# A minibinder against a C-type cytochrome from Acidobacteriota

The target cytochrome: MLKPFFALPALVVLAFPPQQPVPATPAPATGNMANPVKPTAESQAKAKKMYGYDCAMCHGPTGDGKGDIAMKPAPKDLTDPSSLKDMSDADLFAIIKTGKGQMPGDGDRLKDDDLWNMVIYVRSLAKK

The starting binder, 78 residues long: SEEKERIKKAVLRVFEDFKKLLKKLKAKPNAKPDDVKKNETRYQTLEKLINMGHDDLDYLKKLIKWYEELAEAYAALN

This is the structural model for those sequences.
Amino acid sequence: MLKPFFALPALVVLAFPPQQPVPATPAPATGNMANPVKPTAESQAKAKKMYGYDCAMCHGPTGDGKGDIAMKPAPKDLTDPSSLKDMSDADLFAIIKTGKGQMPGDGDRLKDDDLWNMVIYVRSLAKK
Amino acid sequence: SEEKERIKKAVLRVFEDFKKLLKKLKAKPNAKPDDVKKNETRYQTLEKLINMGHDDLDYLKKLIKWYEELAEAYAALN
């Protein structure tokens, strides 16, 4: 009868006037994870393809930081699970979208959903 | 150094040459879409790297090699 109804009465919509920084995406969660997309085989195959075209030249095809273009400093070894342990998905999204240091951004070529799926793909390069 | 400046000029030359080759690739009616997308993506990335102004000699030599590999990939489509 009663339904999955809200533990959030009108208080959440308290008319709190703060503008949402990411209107189509939920606010970043505590624990620094706000990735709004659900990966599919198709979205990960697309991310892998774009990684190979764009990222692997510096990061290496496996993510080990040993790509054909020798950056200084060298990119982090993405196969090492400790390399990204302190970064939220939102942090990675922003780095991939806008770039950081010697890494150019991809926001001009990848839509936000593609960038979110790239975050998932990049984390999948880490050894377990 | 003068070697670094010579290599920088070579980077710009191969970048412009590849721009012309990419235009020819995109104009071919039989060009595979994945090959066009791959080469266009890599061209844009290398353009961004050039615009960032990194001038390490080993880095610049790698950019030239990468452009040469892209030119070879284009030639192989003929």

The site on the target has three parts: a helical stretch carrying Lys49, Met50, Tyr53, Asp54 and Met57, a loop from Asp68 to Met71, and another loop from Gly101 to Leu110. The binder lays its helix 2 across the helical stretch and the second loop, while its helix 3 faces the first loop.

None of these binders has been made or assayed, so every structure and outcome is a prediction. Each mutant is built on the baseline, the best design so far, and compared with it.

## The faces of binder helices 2 and 3

We begin on helix 2, with tryptophan in place of Thr41 and serine in place of Lys48. This mutant is far inferior by the score. In the baseline, Thr41 rests on the target's Tyr53 and Asp54 and has a backbone hydrogen bond with its Arg109, while Lys48 reaches the target's Pro104, Gly105 and Asp108. The mutant cannot be placed reliably on the target. Crowding by the indole and loss of the salt bridge to Asp108 are both plausible causes, and we cannot separate them.

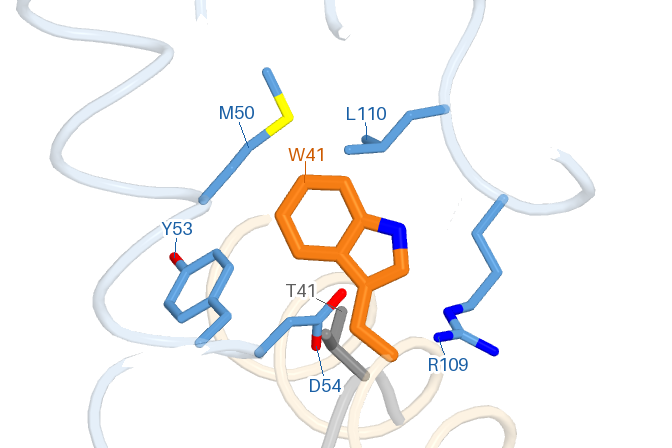
Tryptophan (orange) in place of binder Thr41 (gray), with target residues including Tyr53, Asp54 and Arg109 in blue. These views use one predicted model apiece and draw its polar contacts as dashes; a bond that most other predictions lack is treated as absent in the text.

On helix 3, phenylalanine in place of Trp66 is predicted to strengthen binding greatly, and it enters the baseline. The phenyl ring keeps the tryptophan's contacts with the target's Met57 and Asp68 and adds Ile69, which the binder's Leu63 now touches too. The smaller ring probably lets this hydrophobic face settle more snugly against the loop.

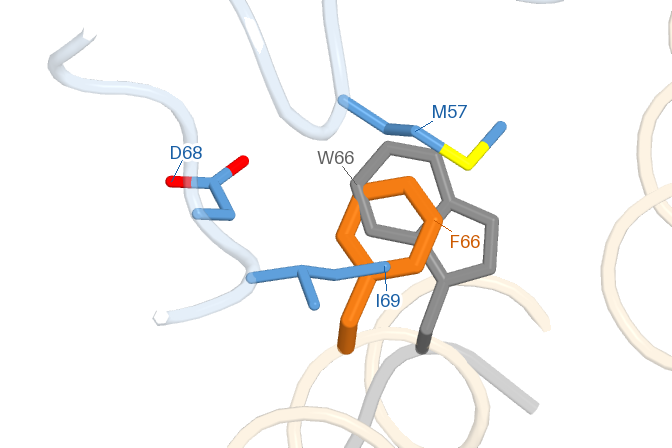
Phenylalanine in place of binder Trp66, with target Met57, Asp68 and Ile69.

With phenylalanine in place of Tyr59, on the same helix, predicted binding is much weaker. The tyrosine lies against the target's Ile69 and Met71, whereas phenylalanine keeps only Ile69. Farther off, the binder's Arg42 loses its hydrogen bonds to the target backbone at Gly52 and Tyr53. Only a hydroxyl has gone, so it may help position the ring, although no hydrogen-bond partner on the target is evident.

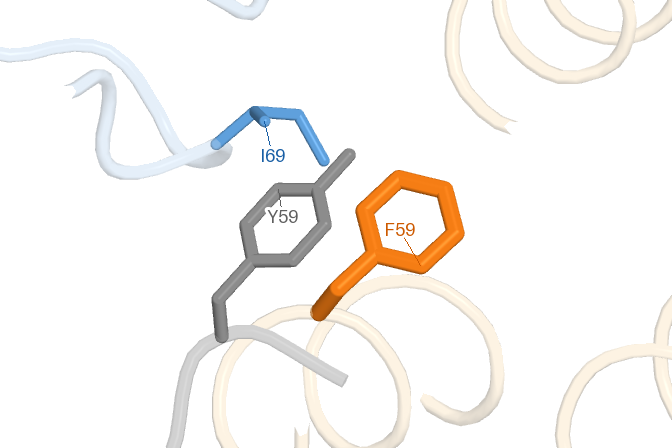
Phenylalanine in place of binder Tyr59 beside target Ile69, with the old binder laid onto the new pose.

Glutamate in place of Lys62, together with leucine in place of Phe66, gives a mutant that is far inferior by the score. The binder's Lys62 had touched the target's Ala70, next to the patch that Phe66 covers, and now no dependable complex emerges. An acid near the target's Asp68 may be repelled, and leucine may cover less than a ring, but neither mutation is tested alone.

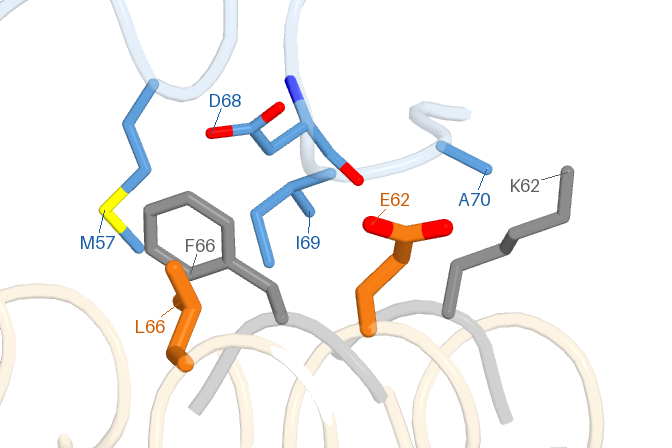
Glutamate in place of binder Lys62 and leucine in place of Phe66, with target Met57, Asp68, Ile69 and Ala70.

## The flanks of the site

Threonine in place of Lys38, on helix 2, is predicted to weaken binding sharply. Lysine lies against the target's Tyr53, which the short, branched threonine only grazes. The salt bridge from the binder's Asp34 to the target's Lys49 also goes, as do the bonds from binder Arg42 to the target backbone. The lysine seems useful for its long aliphatic stem, a good partner for an aromatic ring.

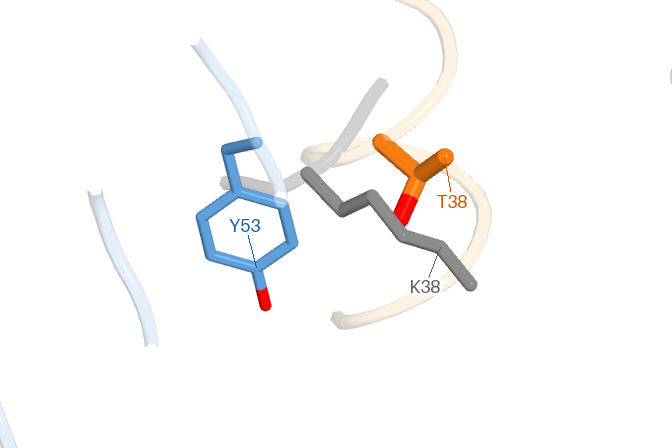
Threonine in place of binder Lys38, with target Tyr53.

The next mutant has glutamine in place of both Met52, at the end of helix 2, and Asp56, in the following loop. By the score it is much inferior. Methionine had covered the target's Gln102 and Pro104, and aspartate had paired with its Lys72. The mutant's placement is too uncertain to read, but giving up a hydrophobic contact, a charge pair or both could account for the result.

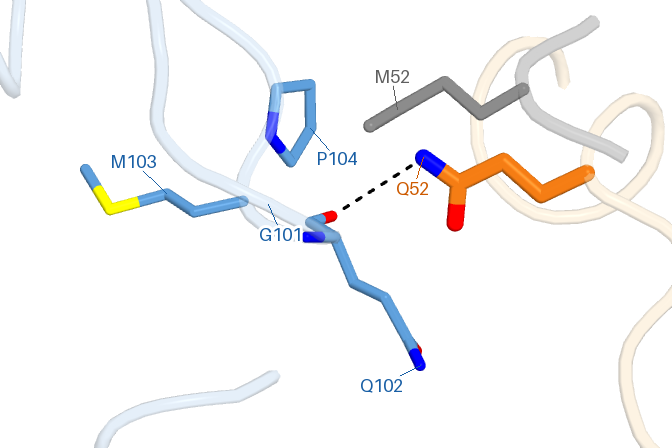
Glutamine in place of binder Met52, with target Gly101, Gln102, Met103 and Pro104.

Tyrosine in place of Lys37, with valine in place of Phe66, is inferior by the score. The tyrosine keeps the lysine's contact with the target's Tyr53 and adds Met50. Valine still meets the target's Asp68 and Ile69 but no longer reaches Met57, and binder Arg42 again lets go of the target backbone. Valine may be too short to span the patch, though the tyrosine could share the blame.

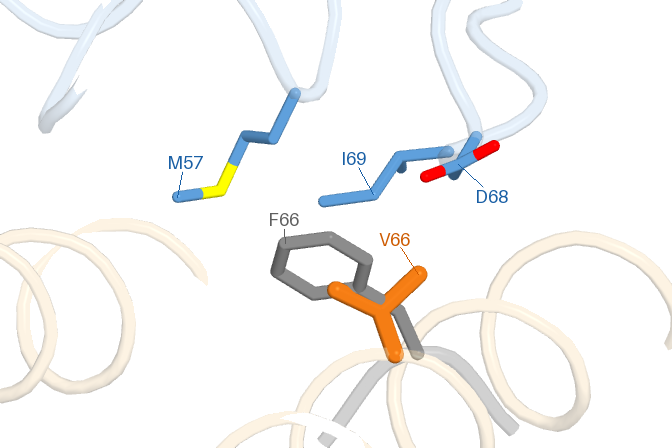
Valine in place of binder Phe66, with target Met57, Asp68 and Ile69.

Predicted binding weakens greatly with leucine in place of Asp34, near the start of helix 2. Aspartate forms a salt bridge with the target's Lys49, while leucine merely brushes that lysine and the nearby Tyr53. Along the binder helix, Arg42 loses its hold on the target backbone and Thr45 its hydrogen bond to target Asp54. This suggests that the charge pair anchors one end of the helix.

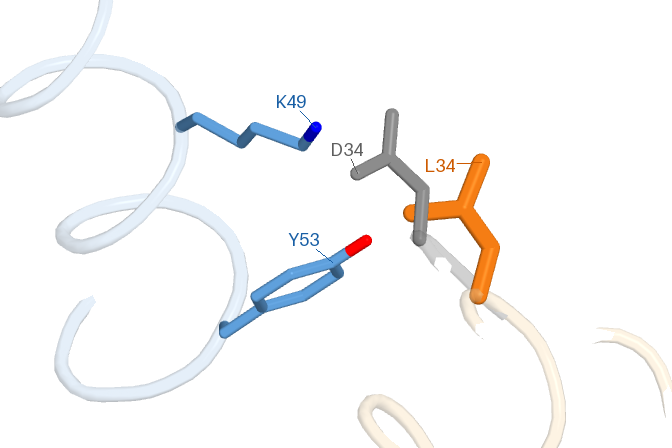
Leucine in place of binder Asp34, with target Lys49 and Tyr53.

## Along the target's helical stretch

Glutamate in place of Arg42 on helix 2, combined with alanine in place of Asp58 on helix 3, is far inferior by the score. Arginine had leaned on the target's Tyr53 and bonded to the backbone there, whereas Asp58 only skimmed the target's Ala70 and Lys72. The mutant has no trustworthy binding mode. The charge reversal is the likelier cause, since a carboxylate cannot donate hydrogen bonds to carbonyls, but it is not isolated.

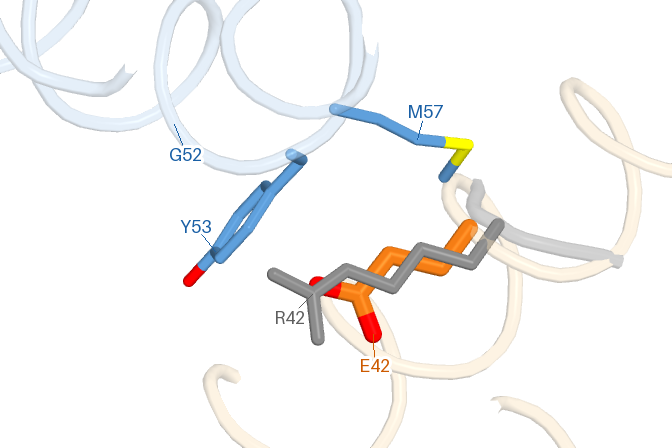
Glutamate in place of binder Arg42, with target Gly52, Tyr53 and Met57.

In the middle of helix 2, tyrosine in place of Thr45 is predicted to weaken binding severely. Threonine sits against the target's Met57 and hydrogen-bonds to its Asp54 and Arg109. With tyrosine the binder finds no convincing position, presumably because a space suited to a small hydroxyl side chain cannot take a phenol.

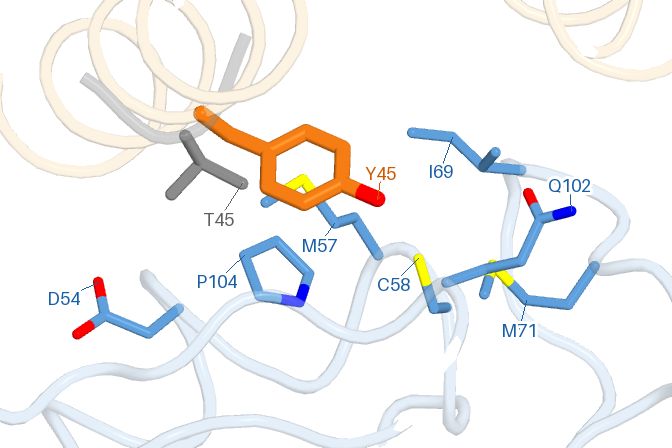
Tyrosine in place of binder Thr45, with target residues including Asp54, Met57 and Pro104.

A mutant with tyrosine in place of Lys38 is far inferior by the score. The lysine's partner was the target's Tyr53, and the new complex is too uncertain to show what the two rings do. Taken with the threonine result, this suggests that binder position 38 needs both reach and flexibility.

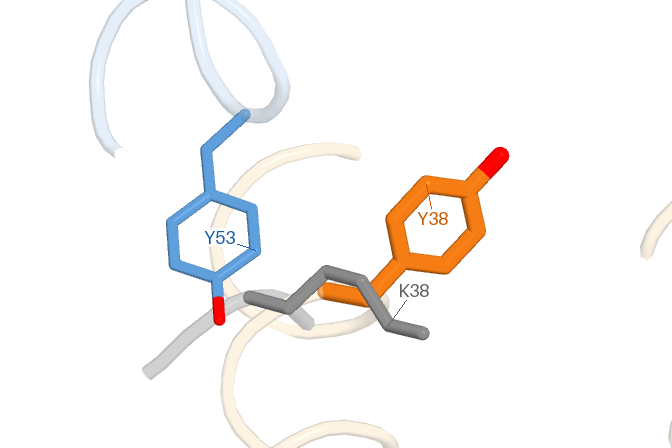
Tyrosine in place of binder Lys38, with target Tyr53.

Next door, glutamate in place of Lys37 is superior by the score and joins Phe66 in the baseline. It retains the contact with the target's Tyr53 and adds a salt bridge to its Lys49, so a likely repulsion becomes an attraction. The binder's Thr41 and Gln44 also make new contacts with target Arg109. Binder His54 gains a hydrogen bond to target Gln102, but that also appears in several inferior mutants, leaving the charge pair as the better explanation.

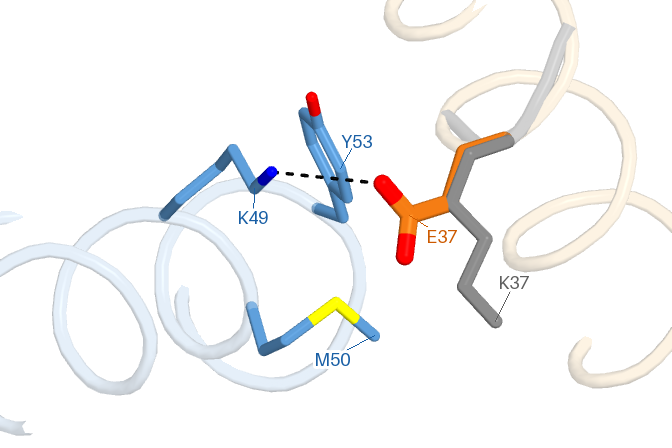
Glutamate in place of binder Lys37 near target Lys49, Met50 and Tyr53, with the old binder laid onto the new pose.

## Beside the target's Gly101 to Leu110 loop

Methionine in place of His54, in the binder's loop, is predicted to weaken binding by a wide margin. Histidine hydrogen-bonds to the target's Gln19 and Gln102, while methionine settles against its Met71. The binder shifts, and its Arg42 leaves the target backbone. Its Lys62 gains a salt bridge to target Asp68, but the new contacts apparently do not replace the polar ones lost.

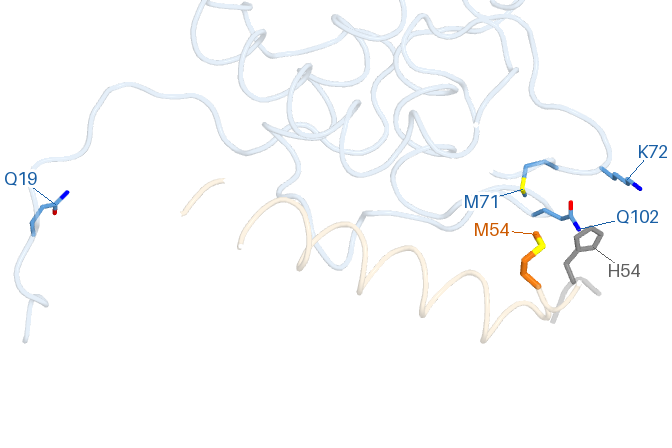
Methionine in place of binder His54, with target Gln19, Met71, Lys72 and Gln102.

Arginine in place of Thr41, with alanine in place of Lys62, is predicted to strengthen binding, and both mutations carry forward. Arginine keeps the threonine's contacts with the target's Tyr53 and Asp54, extends to Met50 and forms a salt bridge with Asp54, though it lies near the like charge of target Arg109. Alanine meets the target's Asp68 and Ile69, where lysine had touched Ala70. Either mutation could supply the gain. The binder also shifts, and its Arg42 trades the backbone hydrogen bonds for contact with target Met57, so those bonds appear dispensable.

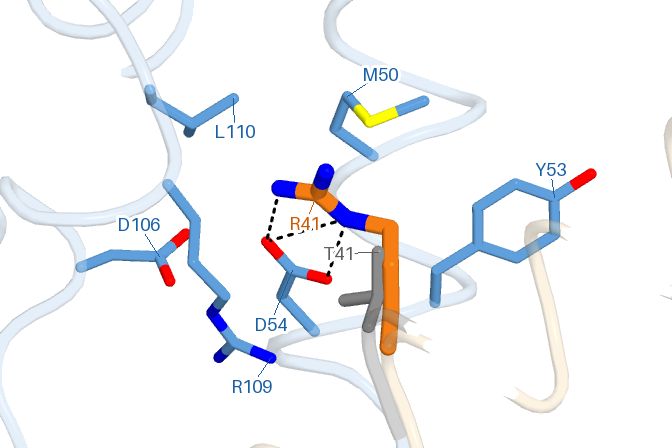
Arginine in place of binder Thr41, with target residues including Met50, Tyr53, Asp54 and Arg109.

By the score, phenylalanine in place of Arg41 is inferior. The ring touches the target's Met50, Asp54, Arg109 and Leu110, but gives up Tyr53 and the salt bridge. The binder moves, its His54 loses the hydrogen bond to target Gln102, and its Lys8, Val11 and Leu12 meet the target's N-terminal segment. Hydrophobic contact seems a poor substitute for pairing with target Asp54.

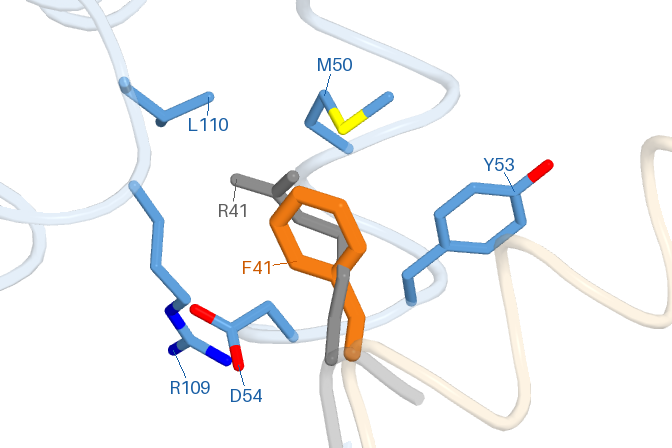
Phenylalanine in place of binder Arg41 near target Met50, Asp54, Arg109 and Leu110, with the old binder laid onto the new pose.

Histidine in place of Lys48 is predicted to weaken binding. Lysine runs over the target's Pro104, bonds to the backbone of Gly105 and pairs with Asp108. Histidine, shorter and mostly neutral, manages only a hydrogen bond to Asp108, and the binder again shifts to touch the target's N-terminal segment. Reach and positive charge probably matter more here than relief from the nearby target Arg109.

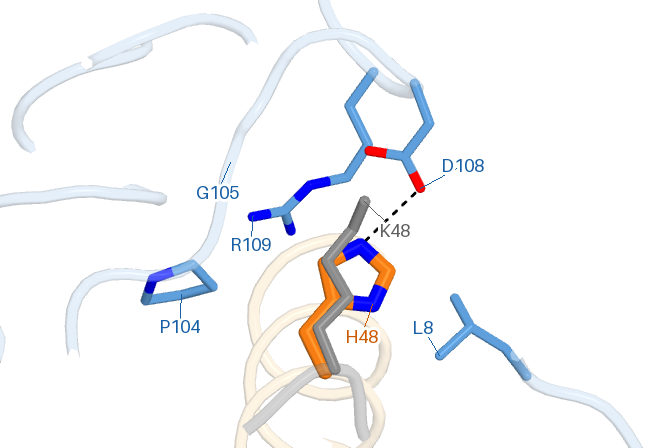
Histidine in place of binder Lys48 near target Pro104, Gly105, Asp108 and Arg109, with the old binder laid onto the new pose.

## The interface as a whole

The best design carries Glu37, Arg41, Ala62 and Phe66. It is far superior to the start by the score, and its interface is predicted with confidence.

Its sequence: SEEKERIKKAVLRVFEDFKKLLKKLKAKPNAKPDDVEKNERRYQTLEKLINMGHDDLDYLKALIKFYEELAEAYAALN

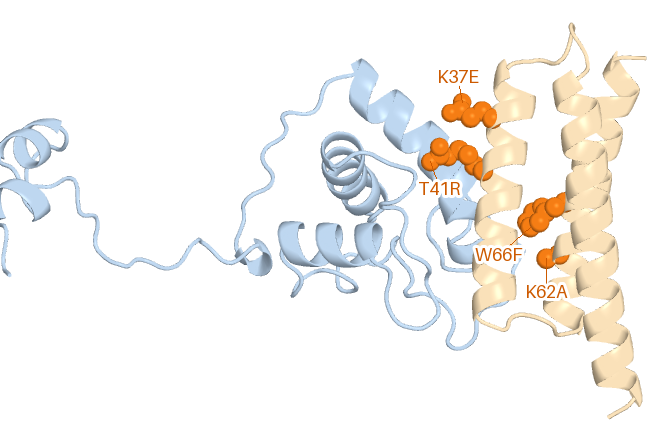
The whole final complex, with the target pale blue, the binder pale orange and the side chains that differ from the start as orange spheres.

Along binder helix 2, the predictions favor charges that complement the target: Asp34 against the target's Lys49, Arg41 against its Asp54, and Lys48 against its Asp108. Glutamate is also preferred at binder position 37, although the final model shows it against target Tyr53 without the earlier salt bridge. Between these, they favor a long, flexible Lys38 and a small, polar Thr45.

Beyond that helix, they favor a hydrogen-bonding His54 facing the target's Gln102, tyrosine at 59, and phenylalanine at 66 spanning the target's Met57 and Ile69. The binder's Arg42, Met52 and Ala62 also sit in the interface, but the evidence for them comes only from paired mutations. The predictions argue against bulky rings at binder positions 38, 41 and 45, against shortening the lysines at 38 and 48, and against replacing a well-matched polar side chain with a hydrophobic one.